# Substitutions in a nanobody against a histidine triad nucleotide-binding protein

The target is a histidine triad nucleotide-binding protein from Chloroflexota, possibly a single domain of it. Residues are numbered sequentially along each chain, not by an antibody scheme.

Target sequence: MEKSCVFCSIVADEEKSEIIGRGDGCIAIKDLFPVAKIHILIIPREHLLYLSDLDKQNMFVVKCMYELAVEIAKGYGLDQSGYRLVINQKDHAGQQVPHLHLHLIGGETLGVMA

Starting nanobody: QVQLVESGGGLVQAGGSLRLSCAASGSISSYNFTGWYRQAPGKQRELVATISSSGLTIYADSVKGRFTISRDNAKNTVYLQMNSLKPEDTAVYYCRHRDFGSKGSATYWGQGTQVTVSS

Predicted structure:
Amino acid sequence: MEKSCVFCSIVADEEKSEIIGRGDGCIAIKDLFPVAKIHILIIPREHLLYLSDLDKQNMFVVKCMYELAVEIAKGYGLDQSGYRLVINQKDHAGQQVPHLHLHLIGGETLGVMA
Amino acid sequence: QVQLVESGGGLVQAGGSLRLSCAASGSISSYNFTGWYRQAPGKQRELVATISSSGLTIYADSVKGRFTISRDNAKNTVYLQMNSLKPEDTAVYYCRHRDFGSKGSATYWGQGTQVTVSS
């Protein structure tokens, strides 16, 4: 069902990818085209497209993504310098991969929000 | 209060290996990060590697694949295995411990350990 999804391919063979961290239902990887010195993607293992697809049964993936983001941010010292968490949804937000993912961005002064 | 005891530095030829250790004692919270930053003359102190109490590891790009950080929870000691050392790795290496307790976070630094890699 998710044959052409790049994130599903990474989840399917985690040992062949550079995984920064793992949680109960999610993984973290570096963004290939970072917009700041630190740019991490945190991705549910399940192929979910949008936040609107979340329900009581799969809401735990959001907990996973935020817990992992907070831990990684502490490891990089971003809890002291600051960081931004972003989830882009659909065309107006510029979502480029149709698989829910959380951006952790920091390590320098970031631009405006929109 | 946390006290840090560092060891393992020295002089080594390029391509060689060293192992640093950082033993923490005192009032250590169950949630912490321990690792190393390094500072070469004229440069800013930079992250080398750190490991959380849960085992999450973060490496600087410049050392990934050559350095391995690990922890021994029974001894409250973190180790940095440095392989394939390059002259560019020459620096003072500072153990950094971040402790996340009920009264907030605290940062502790070791005194520093010289690592010199000769060509």

Nothing was measured: the structures and the effects on binding described here were all computed by a structure prediction model.

## 1. S52G, S54F and T107N

The first mutant carried S to G at position 52 and S to F at position 54, both in CDR2, and T to N at position 107 in CDR3. It was predicted to be severely harmful, and the template stayed as it was. In the template, S52 and S54 each hydrogen-bonded to the target's E71, while T107 only grazed the target's Q80. The model found no reliable placement for the mutant. Neither glycine nor phenylalanine has a side chain that can hydrogen-bond, so losing both links to E71 probably contributed.

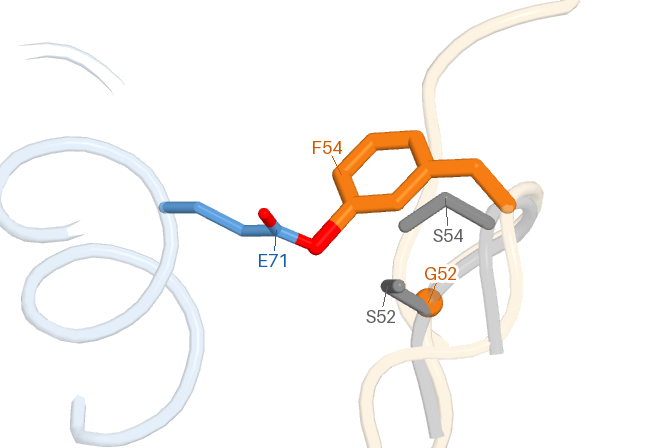
Close-up of S54F and S52G near the target's E71, with old side chains in gray, new ones in orange and the target in blue. Each close-up shows one of several predicted models, with close polar atoms joined by dashes; only those that persist from model to model count as bonds in the text.

## 2. S54L, L56F and R96L

This mutant combined S to L at position 54 and L to F at position 56, in CDR2, with R to L at position 96 in CDR3. By the model it was much less likely to bind, so the template was kept. S54 had hydrogen-bonded to the target's E71, L56 had rested against the same residue, and R96 had hydrogen-bonded to Q80. No dependable pose emerged. Leucine cannot replace either side-chain hydrogen bond, a likely part of the problem, though the three effects cannot be separated.

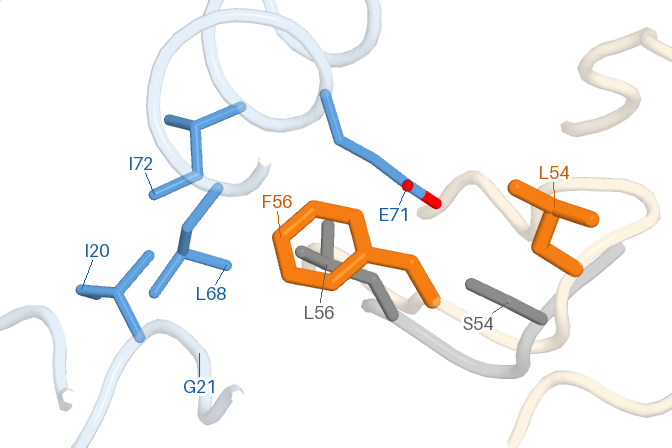
Close-up of L56F and S54L, with the target's I20, G21, L68, E71 and I72.

## 3. T107D

A single substitution, T to D at position 107, was made late in CDR3. It was predicted to stabilize the complex, a plain gain, and D107 entered the template. The new side chain touched the target's Q80 only marginally, just as threonine had. The visible change was at the binder's R98, which gained a hydrogen bond to the backbone of the target's K74 while keeping its salt bridge with D79. The contacts do not show how D107 would have caused this.

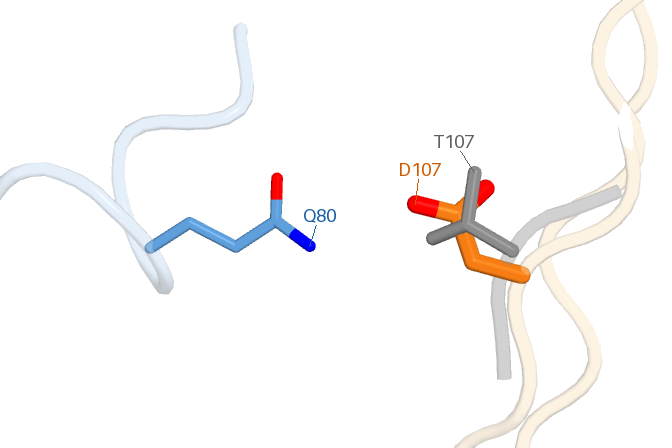
Close-up of T107D, with the target's Q80.

## 4. F33W, L56I and A106S

Three substitutions were made together: F to W at position 33 in CDR1, L to I at position 56 in CDR2, and A to S at position 106 in CDR3. The mutant was predicted to be clearly helpful and became the template. W33 kept F33's packing against the target's E71, K74 and G75 and added a hydrogen bond to the backbone of E71. I56 reached I20 and G21 as well as E71. The binder's Y31 now packed on E71 and hydrogen-bonded to K74, whereas position 106 had no steady contact before or after. Tryptophan's larger ring system, which can also hydrogen-bond, may have helped, but the gain belongs to the set.

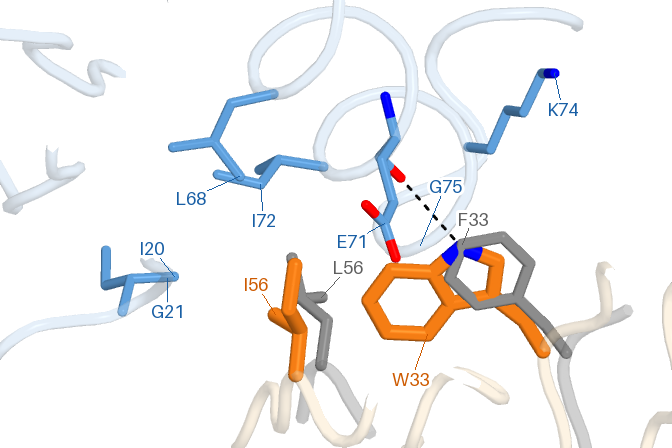
Close-up of L56I and F33W, with the target's I20, G21, L68, E71, I72, K74 and G75.

## 5. Y31W, W33Y and R98H

Here Y became W at position 31 and W became Y at position 33, both in CDR1, while R became H at position 98 in CDR3. The model expected this to destabilize the complex strongly, and the template was unchanged. Y31 and W33 had both packed around the target's E71 and K74, and R98 had paired with D79. The mutant could not be placed reliably. Histidine is mostly uncharged at neutral pH, so a weaker attraction to D79 is one plausible factor among three changes.

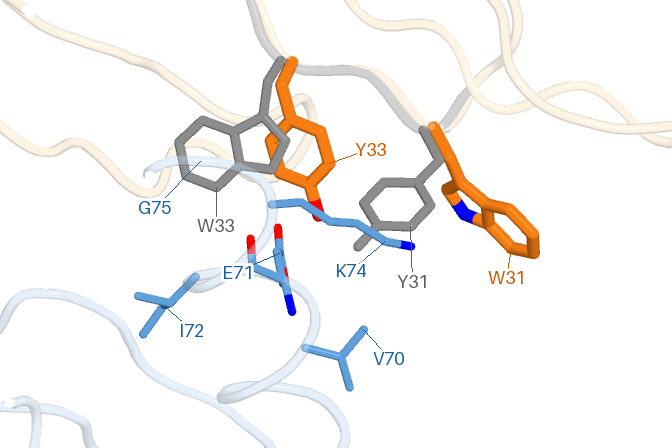
Close-up of W33Y and Y31W, the mutant laid onto the earlier design's pose, with the target's V70, E71, I72, K74 and G75.

## 6. Y31Q, S54N and I56F

The next mutant had Y to Q at position 31 in CDR1, with S to N at position 54 and I to F at position 56 in CDR2. It was predicted to be harmless but no improvement, so the template was retained. Q31 kept the hydrogen bond to the target's K74 but lost the packing. N54 merely brushed E71, and the binder's S52 lost its own hydrogen bond there. In return, F56 packed on G21, R22, L68 and E71, and the binder's L47 reached Y76. These gains may have offset the losses, phenylalanine being large enough to cover more of the surface.

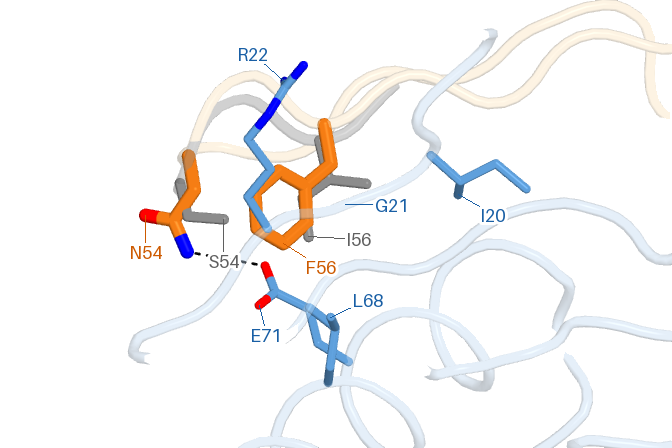
Close-up of I56F and S54N, with the target's I20, G21, R22, L68 and E71.

## 7. S54D

Only position 54 in CDR2 was altered, from S to D. This substitution alone was predicted to be severely harmful, and S54 remained in the template. Serine had hydrogen-bonded to the target's E71; with aspartate, the model no longer gave a trustworthy pose. Aspartate and glutamate are both negatively charged, so repulsion is the likely reason.

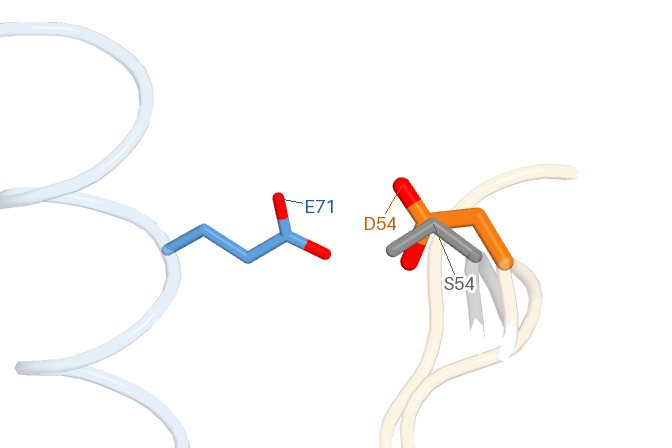
Close-up of S54D, the mutant laid onto the earlier design's pose, with the target's E71.

## 8. W33Y

In CDR1, W was changed to Y at position 33, with nothing else altered. The mutant was much less likely to bind, by the model, and W33 was kept. Tryptophan had packed on the target's E71, K74 and G75 and hydrogen-bonded to the backbone of E71. The tyrosine mutant was placed differently, with Y33 contacting the target's D55 and Q57 instead. Tyrosine can also hydrogen-bond, so its smaller aromatic surface may be what mattered.

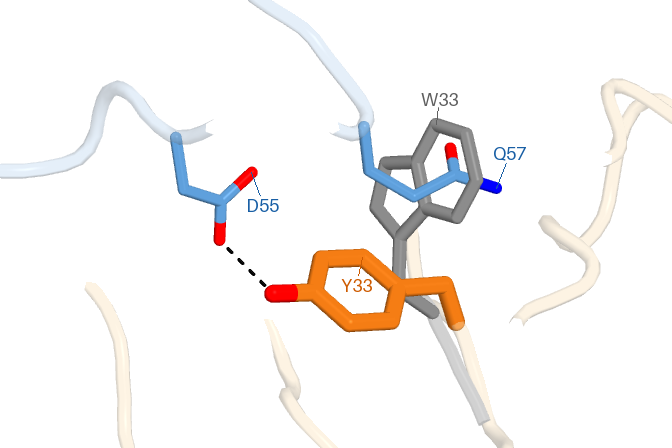
Close-up of W33Y, the old binder laid onto the new pose, with the target's D55 and Q57.

## 9. I56K, T57K and R96K

Lysine was introduced at three positions: in place of I at 56 and T at 57 in CDR2, and in place of R at 96 in CDR3. The combination was predicted to be strongly destabilizing, and the template was left alone. I56 had packed on the target's I20, G21 and E71, T57 had grazed I20, and R96 had hydrogen-bonded to Q80. No convincing pose was returned. A charged side chain probably suits the contact with I20 less well than isoleucine does, but the trial does not isolate position 56.

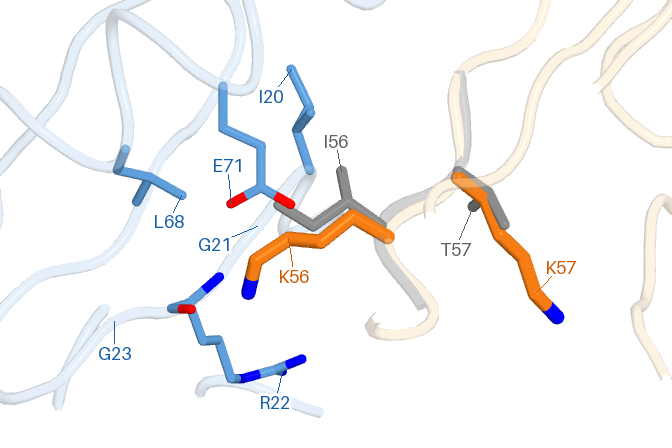
Close-up of I56K and T57K, with the mutant laid onto the earlier design's pose and the target's I20, G21, R22, G23, L68 and E71 drawn.

## 10. N32Y, T57R and D99N

This mutant changed N to Y at position 32 in CDR1, T to R at position 57 in CDR2 and D to N at position 99 in CDR3. It was predicted to be helpful, a plain improvement, and all three substitutions were carried forward. Yet Y32 and N99 made no steady contact with the target, like the residues they replaced, and R57 still only skimmed I20. The contacts therefore do not explain the gain, nor say which substitution produced it.

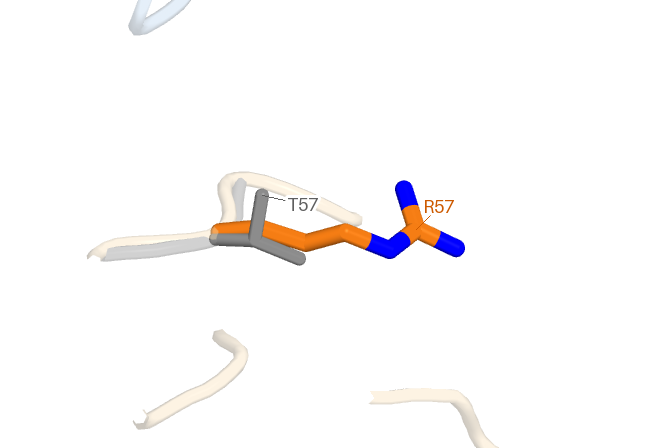
Close-up of T57R, with no target residue close enough to be drawn.

## 11. Y31L, I56P and F100W

The substitutions were Y to L at position 31 in CDR1, I to P at position 56 in CDR2 and F to W at position 100 in CDR3. Together they were predicted to be severely harmful, and the template did not change. W100 gained packing on the target's V70 and E71 beside K74. Against that, L31 made no steady contact, P56 lost E71 and I72, and the binder's T50 lost G75. R98 also came close to K74, which carries the same charge. Leucine cannot form Y31's hydrogen bond to K74, which may have weakened this edge of the interface.

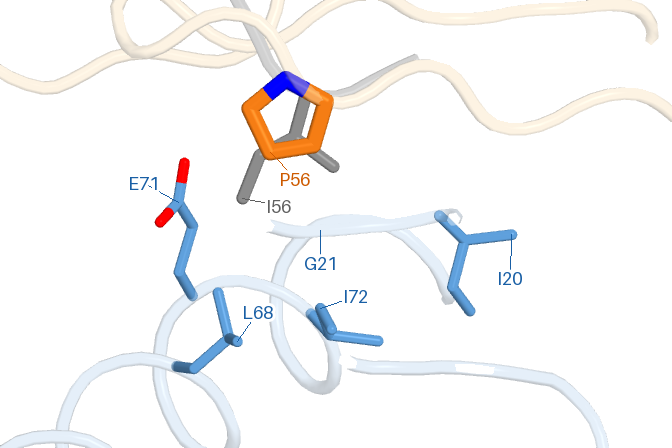
Close-up of I56P, with the target's I20, G21, L68, E71 and I72.

## 12. S54N, I56L and Y59S

Three CDR2 residues changed: S to N at position 54, I to L at position 56 and Y to S at position 59. The mutant was predicted to be harmful, though not drastically, and was set aside. N54 kept the hydrogen bond to the target's E71 and also packed on it, while the backbone of S59 hydrogen-bonded to K30. However, L56 lost its packing on I20 and I72, and the binder's Y31 lost its hydrogen bond to K74. The smaller nonpolar contact at position 56 may account for some of the decline.

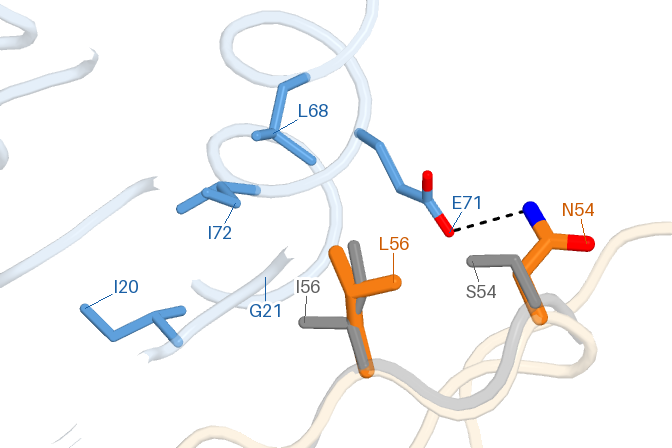
Close-up of I56L and S54N, with the target's I20, G21, L68, E71 and I72.

## 13. Y31F, T50S and S52I

This mutant paired Y to F at position 31 in CDR1 with T to S at position 50 and S to I at position 52 in CDR2. It was expected to bind far less well, and the template stood. Y31 had hydrogen-bonded to the target's K74 and S52 to E71, while T50 had packed on G75. The model reached no firm pose. Phenylalanine and isoleucine both lack the hydroxyl group of the residues they replaced, so the loss of two hydrogen bonds is a reasonable, unproven explanation.

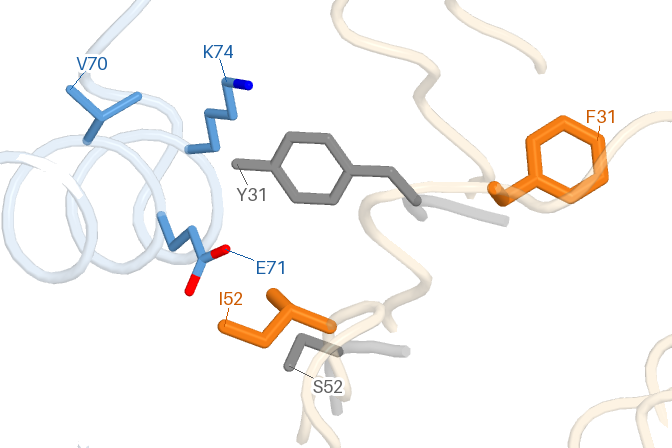
Close-up of Y31F and S52I, with the target's V70, E71 and K74.

## 14. Y31S, I58L and R98N

The edits were Y to S at position 31 in CDR1, I to L at position 58 in CDR2 and R to N at position 98 in CDR3. The model rated the mutant as strongly destabilized, so none was adopted. L58 still packed on the target's G75 and Y76, but S31 lost its steady contacts and N98 only grazed K74. The binder's R96 also lost its hydrogen bond to Q80. Asparagine is uncharged and cannot form R98's salt bridge with D79, probably a substantial loss.

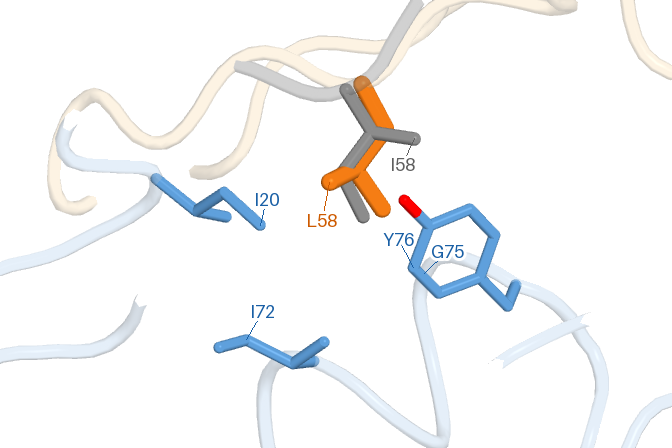
Close-up of I58L, with the target's I20, I72, G75 and Y76.

## 15. W33F

Position 33 in CDR1 was changed from W to F, on its own. This was predicted to be severely harmful, and tryptophan stayed in the template. F33 still packed on the target's E71, K74 and G75 but lost the hydrogen bond to the backbone of E71, which its side chain cannot make. The binder's I56 also lost its packing on I20, G21 and I72. The missing hydrogen bond and smaller ring are the likely causes.

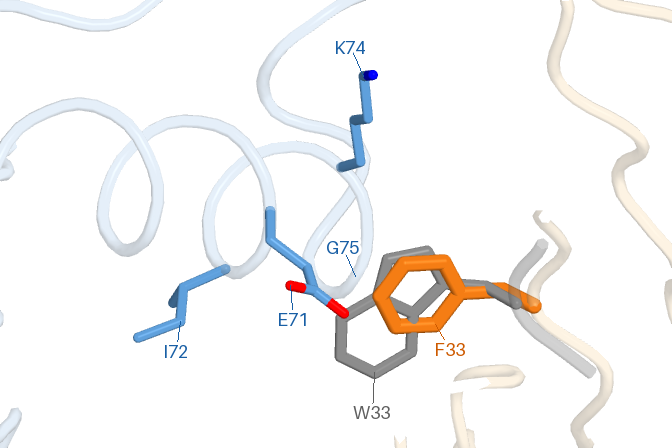
Close-up of W33F, with the target's E71, I72, K74 and G75.

## 16. I58T, F100I and D107E

This mutant had I to T at position 58 in CDR2, with F to I at position 100 and D to E at position 107 in CDR3. It was predicted to be severely harmful, and the template held. I58 had packed on the target's G75 and Y76, F100 on K74, and D107 had only grazed Q80. No reliable pose was obtained. Threonine is more polar than isoleucine, and isoleucine lacks phenylalanine's aromatic ring, so weaker packing at both sites is plausible.

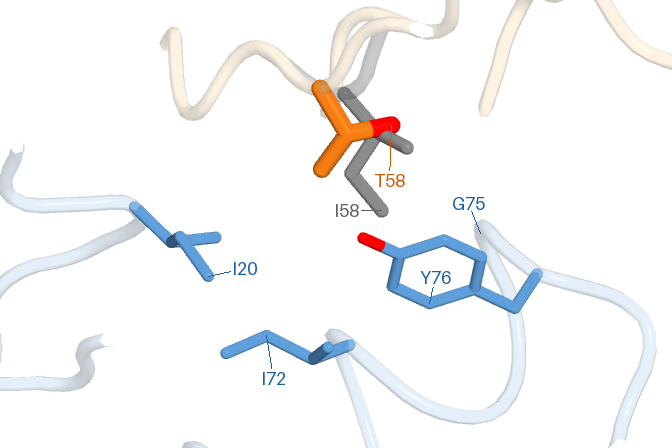
Close-up of I58T, the mutant laid onto the earlier design's pose, with the target's I20, I72, G75 and Y76.

## The final design

The best design overall was the template formed in the tenth trial. It differs from the starting nanobody by N32Y, F33W, L56I, T57R, D99N, A106S and T107D, and was predicted to be far more likely to bind, with a confidently modelled interface.

Final nanobody: QVQLVESGGGLVQAGGSLRLSCAASGSISSYYWTGWYRQAPGKQRELVATISSSGIRIYADSVKGRFTISRDNAKNTVYLQMNSLKPEDTAVYYCRHRNFGSKGSSDYWGQGTQVTVSS

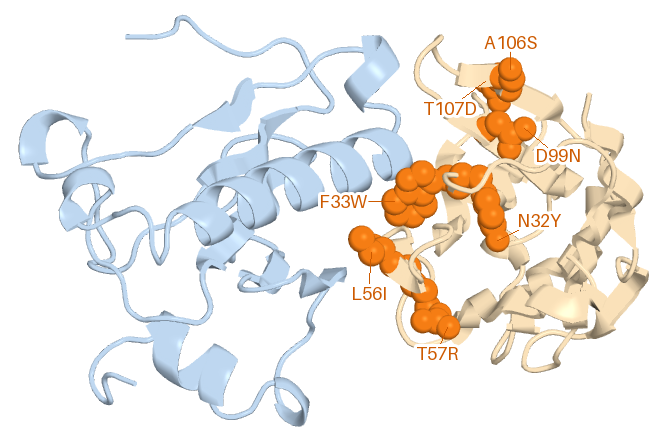
The whole final complex, with the target in pale blue, the binder in pale orange and the side chains that differ from the start as orange spheres.

## What this target wants from a binder

The predictions favor a binder centred on the target's E71, K74 and G75. Position 33 gives the clearest lesson: tryptophan is preferred, since tyrosine and phenylalanine were each strongly harmful alone. Position 54 favors a small, uncharged polar residue facing E71. Aspartate alone was severely harmful, whereas asparagine appeared in one neutral and one harmful combination.

The remaining lessons are less certain, because the substitutions came in groups. At position 52, serine's hydrogen bond to E71 seems worth keeping. Position 31 favors a side chain that can hydrogen-bond to K74; tyrosine also packs there, and glutamine was tolerated in one combination. Position 56 suits a nonpolar side chain reaching I20 and G21. Isoleucine served well and phenylalanine was tolerated once, while lysine and proline appeared only in strongly harmful sets.

Isoleucine at position 58, against G75 and Y76, and phenylalanine at position 100, against K74, are best retained. Arginine is favored at position 98, where it pairs with D79, and at position 96, where it hydrogen-bonds to Q80. Aspartate at position 107 helped on its own, for reasons the contacts leave open. The main things to avoid are negative charge facing E71, a smaller aromatic ring at position 33 and the loss of positive charge opposite D79.